# Reading a nanobody interface on a peroxiredoxin, one replacement at a time

The target is thioredoxin-dependent peroxiredoxin.

Target sequence: MKLSDLRGQKVVLYFYPKDDTPGCTKEACSFRDSFAEFGRRGIKVLGVSLDDERSHRKFADKYKLPFTLLADTDHAVAEAYGVYGEKQFMGKKYMGVSRKTFLIDEQGKIKKVFDKVNVEEHADEVLKAF

Starting nanobody (the binder): QVQLQESGGGLVQAGGSLRLSCAASGNISSINTMGWYRQAPGKEREFVAGIVLDRTNYADSVKGRFTISRDNAKNTVYLQMNSLKPEDTAVYYCAAFSLLALRAYWGQGTQVTVSS

Structure prediction before any mutation:
């Protein structure tokens, strides 16, 4: 991939908590099901979680995900984007990634941030907002 | 290829201030996210502050005391550190993230020592 490949490129950068979990799978599949439309509009889709590359390959193979999943195993990217922090599940506190999506225009500017995501319809939400 | 050069570290008394700088050079057109991280001896690296285009965020431990800012004309990111405490003592690293390369670039680090 050339360093210039994303310049002039619309990008959907979406962060999700963990591979192969119900909400994350619904979200990934919504992008998969609309992938041809993202391609027609020149929009690149990138997913990010703390899972490693092996987990990402398994997740992508299982659900036939055609877009790139980035392994942020040391949480540095999630931290820089402000989506890594304390979370709670069933009374247990832990550090993790919040489900947020960043729409990045051709100039590299953030056009919109989805702080609340409808996982079943998220690809449609993104396409309407671009 | 991106190179990052930190500067501005040093020794300061508690309550004092320092400004760190991180100058980016090379093929920087693909860099849209930069941040500061720190590592004290025997501890894991921790996030300090990040800047994503026009958005900033901070670790809870530095909110209200540290400010990250960017000078696009100089391709430089700053960390203004006020009201410094001994627990801020660490090596401070600048990082830049490239979506094109799917990669992080790290500086060599600059030592900050806060004496009581």
């Amino acid at each position: 991939m050339k360093l210039s490949d994303l310049r002039g490129q619309k990008v959907v950068l979406y962060f999700y908590p963990k591979d192969d979990t119900p909400g994350c799978t619904k979200e990934a599949c919504s992008f998969r099901d609309s992938f041809a439309e993202f391609g027609r509009r020149g929009i690149k889709v990138l997913g990010v979680s703390l899972d490693d590359e092996r987990s990402h390959r398994k997740f992508a193979d299982k659900y036939k995900l055609p877009f790139t999943l980035l392994a942020d195993t040391d949480h540095a990217v999630a931290e820089a984007y402000g989506v890594y922090g304390e979370k709670q599940f069933m009374g247990k506190k832990y550090m993790g990634v919040s489900r947020k999506t960043f729409l990045i225009d051709e100039q590299g500017k953030i056009k919109k941030v989805f702080d609340k995501v409808n996982v079943e319809e998220h690809a449609d939400e993104v396409l309407k907002a671009f | 290829q991106v190179q990052l050069q930190e500067s501005g570290g040093g020794l300061v008394q508690a309550g004092g201030s320092l400004r760190l700088s991180c100058a980016a050079s090379g093929n920087i057109s693909s860099i849209n996210t930069m941040g500061w991280y720190r590592q004290a001896p025997g501890k894991e690296r921790e996030f300090v502050a990040g800047i994503v285009l026009d958005r900033t965020n901070y670790a809870d431990s530095v909110k209200g005391r540290f400010t990250i800012s960017r000078d696009n004309a100089k391709n430089t990111v700053y960390l203004q550190m006020n009201s410094l405490k001994p627990e801020d003592t660490a090596v401070y690293y600048c990082a830049a993230f490239s979506l094109l390369a799917l990669r992080a670039y790290w500086g060599q680090g600059t030592q900050v020592t806060v004496s009581s």

Everything said here about structure or binding is computed by structure prediction; none of it has been measured.

## CDR1 beside the target's Leu3

Q: Step 1 changes the binder's serine 30 to glycine. Residues are counted straight along each chain as shown, and this one sits in the first binding loop, CDR1. What does losing its small polar side chain do?

A: Predicted binding is stronger, so glycine 30 is kept and this design becomes the current lead. Ser30 only grazes the target's Leu3, and Gly30 lies just as lightly against Asp5 and Leu6. Elsewhere, the binder's Leu102 now also rests on the target's Leu46. Such light contacts at position 30 do not explain the gain by themselves; glycine's small size may let the loop settle a little differently.

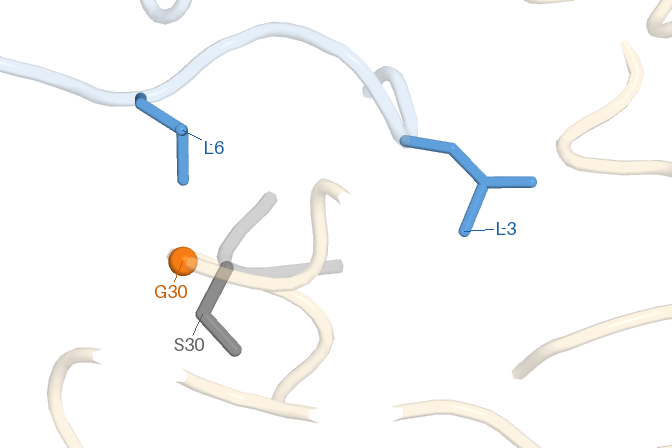
Serine 30 (gray) to glycine (orange) in the binder, with the target's Leu3 and Leu6 in blue. In every panel, a dashed line is a polar contact in that particular model; the text goes by what most predictions agree on, which may be fewer bonds.

## CDR3 against the helix and the strands

Q: Step 2 turns to the third loop, CDR3, where the binder's Phe97 lies against Ala76, Val77 and Ala80 on a target helix. What follows from phenylalanine 97 to tyrosine, which keeps the ring and adds a hydroxyl?

A: Computed binding goes down by a large margin, and the current lead keeps its phenylalanine. Phe97 covers a nonpolar patch of the helix, whereas the model finds no dependable placement for Tyr97. A likely reason is that the added polar group is poorly suited to such greasy surroundings.

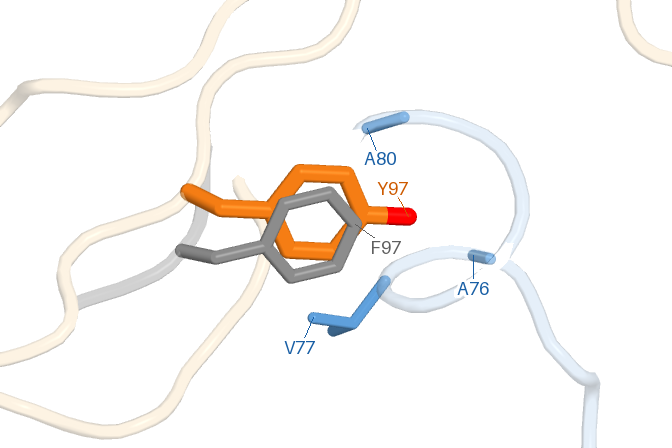
Phenylalanine 97 to tyrosine in the binder, with the target's Ala76, Val77 and Ala80.

Q: Step 3 moves along the same loop to Leu99, which packs against Leu13 on a target strand. How does leucine 99 to tyrosine fare?

A: It fares badly: predicted binding is much weaker, and leucine stays. Tyr99 leaves Leu13 and lies instead on Val11, Ile104 and Gly108. The binder's Thr33 picks up Ala80, while its Arg55 lets go of Ile110. The new ring has plenty to touch, so contact alone does not account for the drop; perhaps the site has little room for a side chain this large.

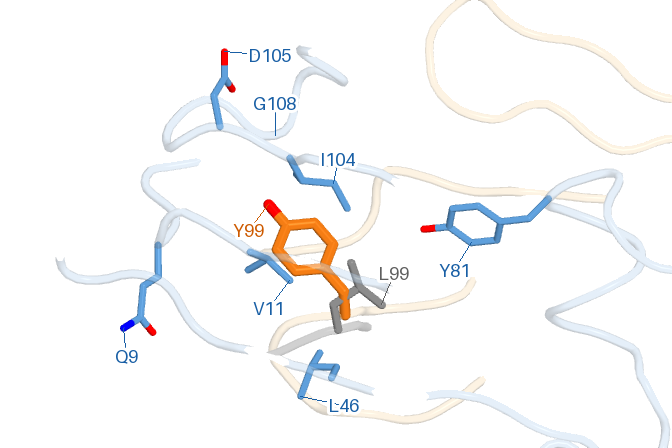
Leucine 99 to tyrosine in the binder, with target residues including Val11, Leu46, Tyr81, Ile104 and Gly108.

Q: Step 4 returns to the helix contact with phenylalanine 97 to tryptophan. Does a larger nonpolar ring system serve there?

A: Not according to the model, in which computed binding falls sharply; the current lead is unchanged. Trp97 still covers Val77 and Ala80 but loses Ala76, and the whole binder shifts. Thr33 gives up its hydrogen bond to Tyr81, and Tyr37 loses both its packing on Ala76 and its side chain's hydrogen bond to that residue's backbone. Asn32 gains Tyr81 and Thr33 gains Ala80, but Arg55 comes near Lys100, a like charge. Tryptophan's extra bulk may be what pushes the binder out of place.

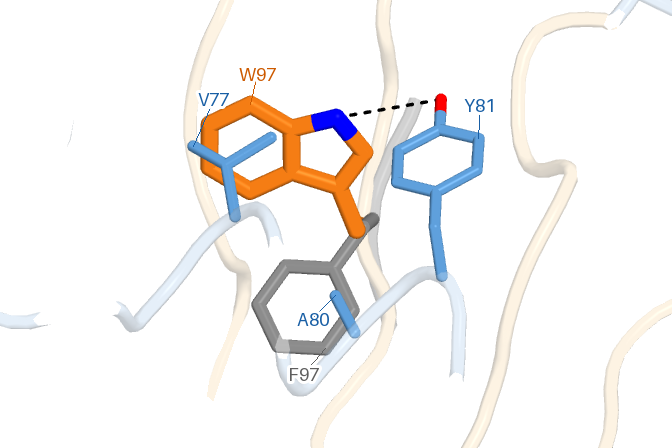
Phenylalanine 97 to tryptophan, the old binder laid onto the new pose, with the target's Val77, Ala80 and Tyr81.

Q: Step 5 makes two replacements together: glycine 50 to leucine, in the second loop, CDR2, and leucine 102 to tryptophan, in CDR3. Gly50 just brushes the target's Ala80, and Leu102 packs on Leu46 and Leu70. What does the pair do?

A: Predicted binding is far weaker, and neither replacement is kept. The model cannot place Leu50 or Trp102 with any confidence. Both new side chains are much larger than the old ones, so crowding is a reasonable guess, but the pair cannot show which of them does the harm.

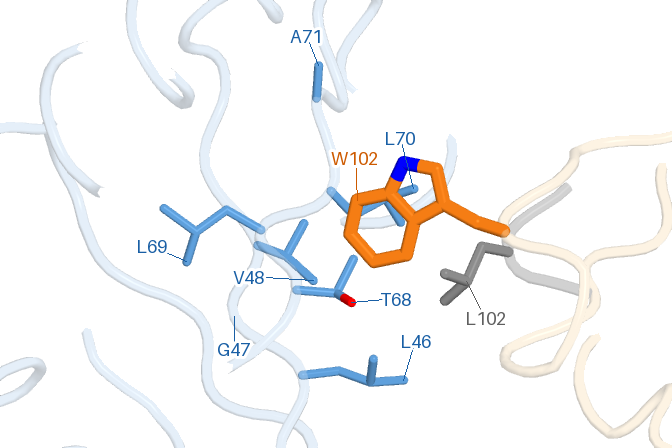
Leucine 102 to tryptophan, the variant laid onto the earlier design's pose, with target residues including Leu46, Thr68 and Leu70.

## CDR1 between Leu6 and Gly108

Q: Step 6 goes back to CDR1, where the binder's Asn32 lies on the target's Leu6. What happens with asparagine 32 to arginine, a longer side chain with a positive charge?

A: Computed binding goes down, and asparagine remains in the current lead. Arg32 gives up Leu6 and finds only a slight touch at Gly108. The long, charged side chain seems to gain too little here to repay the contact it loses.

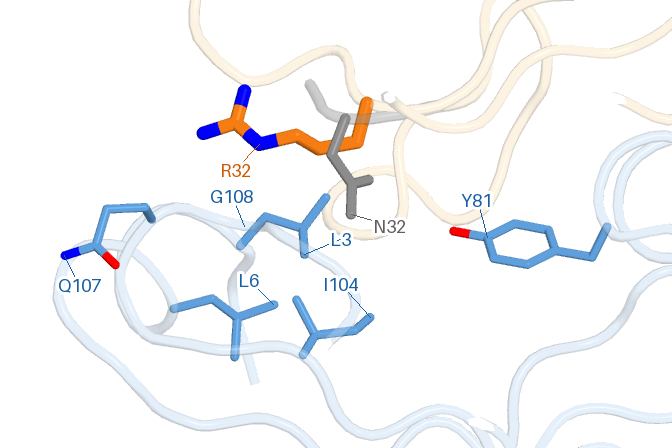
Asparagine 32 to arginine in the binder, with target residues including Leu6, Tyr81, Ile104 and Gly108.

## CDR3 over strand, loop and helix

Q: Step 7 is leucine 99 to phenylalanine, a ring without tyrosine's hydroxyl. How does it do where Leu99 packs on Leu13?

A: Predicted binding is again much weaker, and leucine 99 stays. Phe99 reaches widely, over Leu6, Val11, Leu13, Leu46, Tyr81 and Ile104, yet the binder shifts to accommodate it. Thr33 loses its hydrogen bond to Tyr81, and Tyr37 loses its hold on Ala76. Asn32 gains packing on Tyr81 and Ile110 and a side-chain hydrogen bond to the backbone of Gly108. Since both aromatic versions do poorly, ring size is a likelier culprit than the hydroxyl.

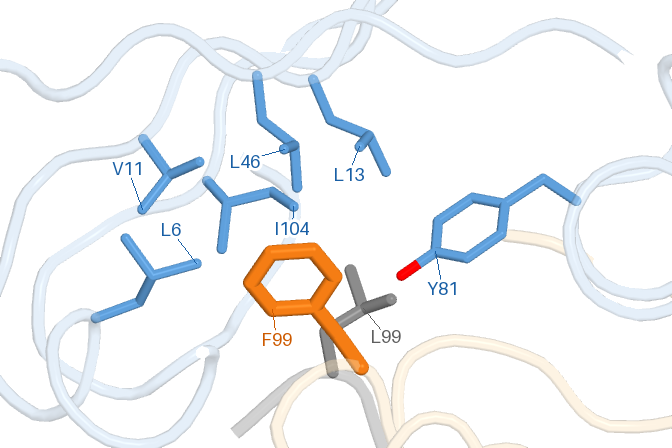
Leucine 99 to phenylalanine, the old binder laid onto the new pose, with the target's Leu6, Val11, Leu13, Leu46, Tyr81 and Ile104.

Q: Step 8 takes the neighboring residue, with leucine 100 to phenylalanine. Leu100 has only light contact with the target's Gln9 and Lys44. Can a ring find more?

A: It finds more contact, but computed binding goes down, and the current lead holds. Phe100 lies on Leu6, Arg7, Gln107 and Gly108. The binder shifts much as in the previous step, with the same losses at Thr33 and Tyr37 and the same gains at Asn32. The larger side chain may earn its contacts at the expense of the rest of the interface.

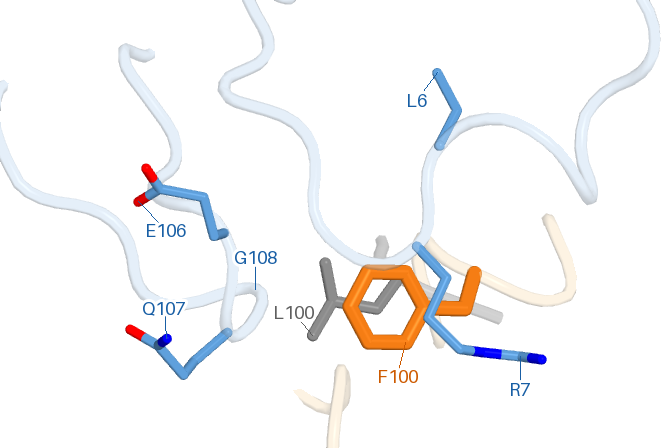
Leucine 100 to phenylalanine, the old binder laid onto the new pose, with target residues including Leu6, Arg7, Gln107 and Gly108.

Q: Step 9 tries a smaller nonpolar side chain against the helix, phenylalanine 97 to valine. Is that enough to cover Ala76, Val77 and Ala80?

A: Apparently not: predicted binding is much weaker, and phenylalanine stays. Val97 keeps Val77 but no longer packs on either alanine, while Leu100 gains a contact with Asp5. Valine is probably too short to cover the patch that phenylalanine fills.

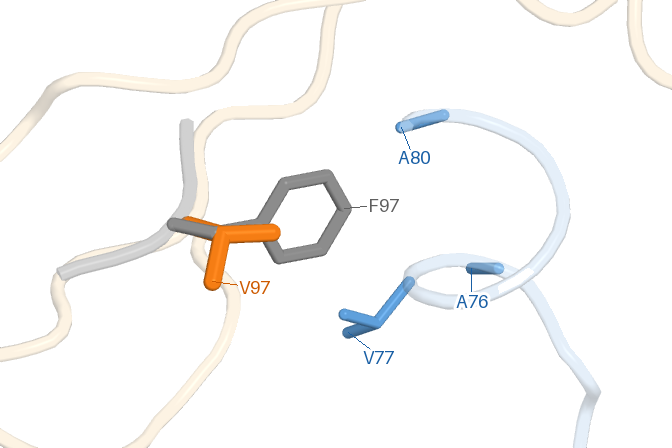
Phenylalanine 97 to valine in the binder, with the target's Ala76, Val77 and Ala80.

## CDR2 at Tyr81 and Ile110

Q: Step 10 moves to CDR2, where the binder's Val52 packs on the target's Tyr81 and Ile110. What does valine 52 to methionine, longer and still nonpolar, bring?

A: Predicted binding is stronger, and methionine 52 joins glycine 30 in the new current lead. Met52 packs on the same two residues. Further off, Asn27 and Ser29 of CDR1 gain hydrogen bonds to Arg7, and Ser29 also packs on it, while Asn57 loses its packing on Gly82. The unchanged partners at position 52 leave the gain partly unexplained, though a longer, flexible side chain may cover them better.

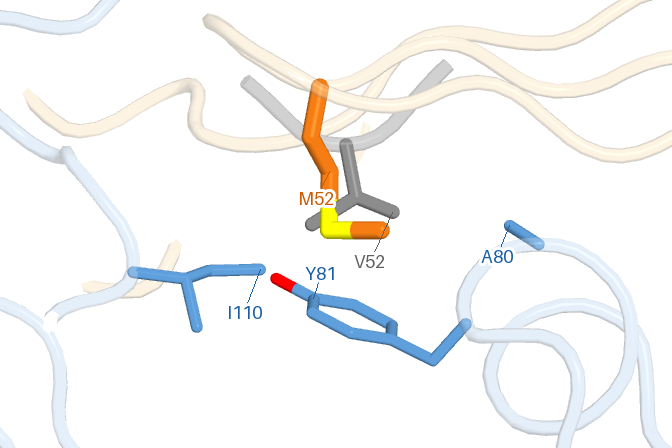
Valine 52 to methionine in the binder, with the target's Ala80, Tyr81 and Ile110.

Q: Step 11 stays in the loop with aspartate 54 to glycine. Asp54 has slight contact with Lys109 and Ile110. Does removing its negative charge matter?

A: Hardly: computed binding is about level, and the current lead keeps its aspartate. Gly54 has no lasting contact with the target. Leu53 gains Ser4, Arg55 gains Phe102 and Asn57 regains Gly82, while Thr33 loses Ala80. Asp54's light touch may simply contribute little.

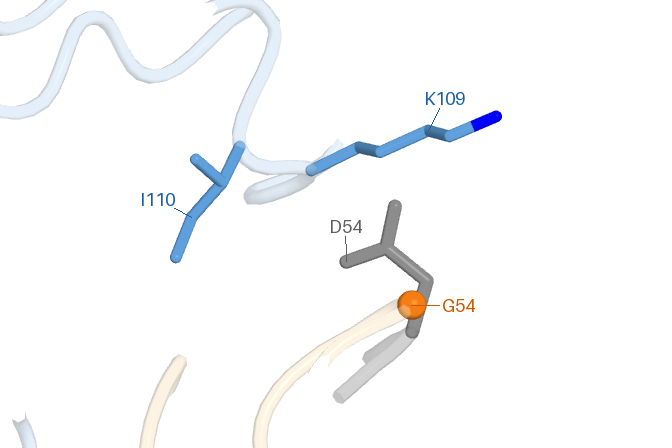
Aspartate 54 to glycine in the binder, with the target's Lys109 and Ile110.

## CDR1 at Arg7, then CDR3 at Leu46

Q: Step 12 is asparagine 27 to tyrosine, in CDR1. Asn27 now holds a hydrogen bond to the target's Arg7. What does a bulky aromatic do instead?

A: It leaves predicted binding weaker, so asparagine is retained. Tyr27 makes no steady contact with the target. Ser29 also loses its hydrogen bond to and packing on Arg7, and the backbone hydrogen bond between Gly30 and Asp5 disappears. The larger side chain possibly disturbs this stretch of loop.

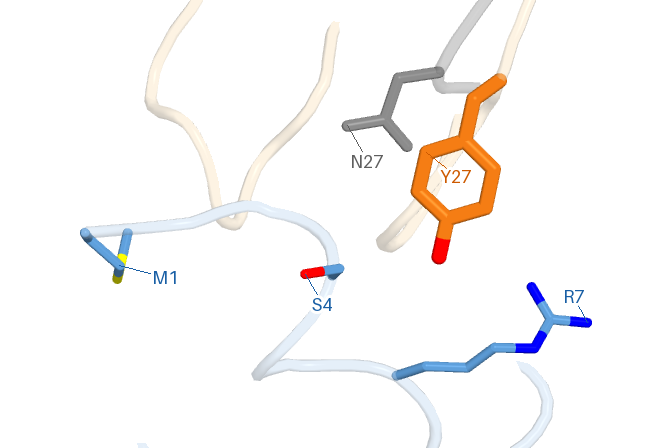
Asparagine 27 to tyrosine in the binder, with the target's Met1, Ser4 and Arg7.

Q: Step 13 changes leucine 102 to phenylalanine, alone this time. In the current lead, Leu102 packs on the target's Leu46. Will a ring fit?

A: The model suggests not, with computed binding much lower and leucine kept. No trustworthy position emerges for Phe102. Its greater size is the plainest explanation, since it is as nonpolar as the leucine it replaces.

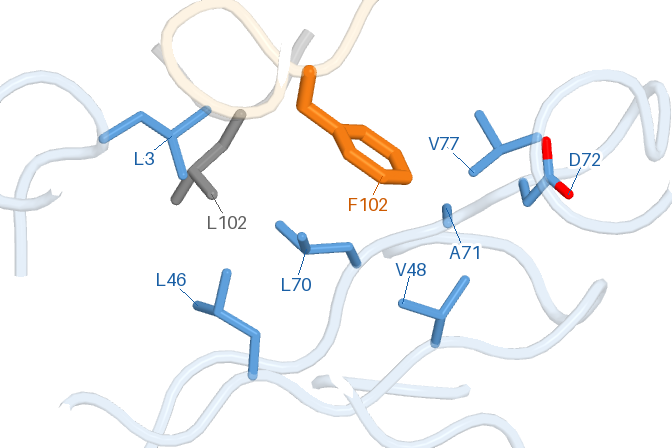
Leucine 102 to phenylalanine in the binder, with target residues including Leu46, Val48, Leu70 and Val77.

## CDR1 paired with CDR3, then with CDR2

Q: Step 14 combines asparagine 32 to histidine, in CDR1, with alanine 104 to leucine, at the end of CDR3. Asn32 by now hydrogen-bonds to Tyr81 and to the backbone of Gly108 and packs on Ile104; Ala104 has no steady contact. What does the pair do?

A: Predicted binding is stronger, and both replacements enter the current lead. His32 keeps all those contacts and adds packing on Tyr81, Gly108 and Ile110; Leu104 barely reaches Ala76. Phe97 trades Ala76 for Leu70 and Tyr81, Leu99 gains Ile104, and Thr33 loses Ala80 and its hydrogen bond to Tyr81. Histidine's ring may suit a spot that offers both polar and nonpolar partners, but the credit belongs to the pair.

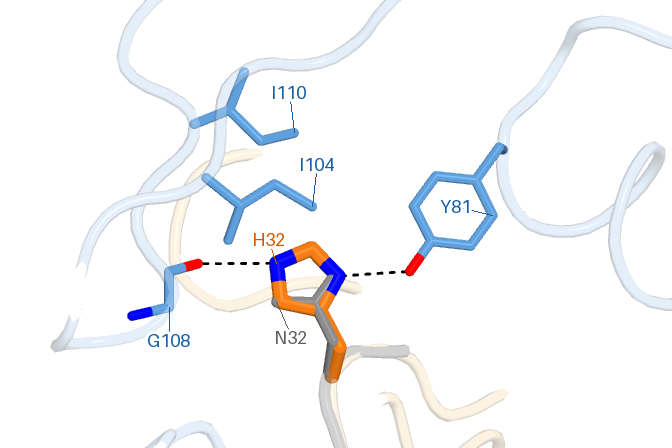
Asparagine 32 to histidine in the binder, with the target's Tyr81, Ile104, Gly108 and Ile110.

Q: Step 15 also pairs two replacements: methionine 34 to valine, in CDR1, and methionine 52 to valine, in CDR2. Met34 packs on Leu3, and Met52 on Tyr81 and Ile110. Can shorter side chains do the same work?

A: Computed binding goes down, and both methionines stay. Val34 loses Leu3, while Val52 keeps its two partners. His32 also loses Ile110, and Asn75 loses Leu3. Shorter side chains probably cover less nonpolar surface, though the pair does not divide the blame.

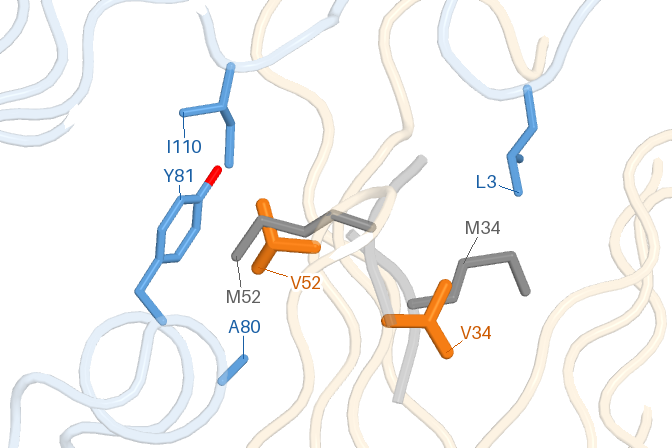
Methionine 52 to valine and methionine 34 to valine in the binder, with the target's Leu3, Ala80, Tyr81 and Ile110.

## The whole interface

The best design overall is the one from step 14, carrying glycine 30, histidine 32, methionine 52 and leucine 104. Its predicted binding is much stronger than the starting design's.

Final nanobody: QVQLQESGGGLVQAGGSLRLSCAASGNISGIHTMGWYRQAPGKEREFVAGIMLDRTNYADSVKGRFTISRDNAKNTVYLQMNSLKPEDTAVYYCAAFSLLALRLYWGQGTQVTVSS

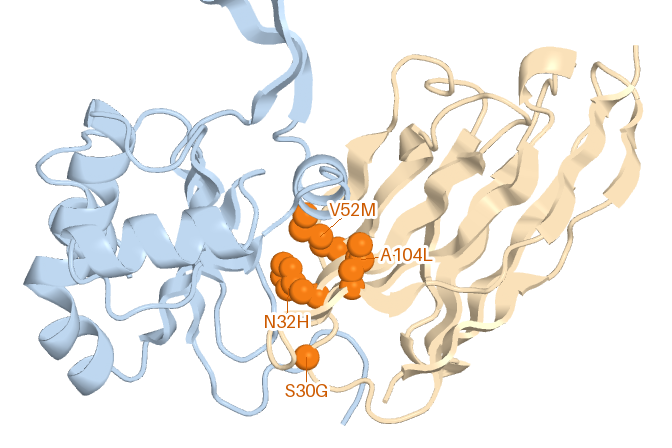
The whole final complex, with the target in pale blue, the binder in pale orange and the side chains that differ from the start as orange spheres.

## What this target wants from a binder

The predictions favor a nonpolar CDR3 with closely matched sizes. Position 97 wants phenylalanine against the helix around Val77: tyrosine, tryptophan and valine are all much weaker there. Positions 99 and 102 favor leucine against the strands, and position 100 favors it near Leu6 and Arg7. Phenylalanine is predicted to be weaker at each of the three, even where it touches more of the target, so extra contact is no guarantee of a better design.

In CDR1, glycine is favored over serine at 30, and asparagine over tyrosine at 27, near Arg7. Position 32 faces Tyr81, Ile104 and Gly108; arginine does poorly there, while histidine looks promising, though it was tried only together with leucine 104. In CDR2, position 52 favors methionine over valine beside Tyr81 and Ile110, and position 54 tolerates either aspartate or glycine.

Some modelled contacts were never tested by replacement. Arg45 forms a salt bridge with Asp74, Tyr37 holds Ala76, and Phe47 packs on Glu79 and Ala80; keeping them is the cautious choice. What the predictions advise against is oversized rings at the leucine positions of CDR3, a polar or undersized side chain at 97, and a long positive charge at 32.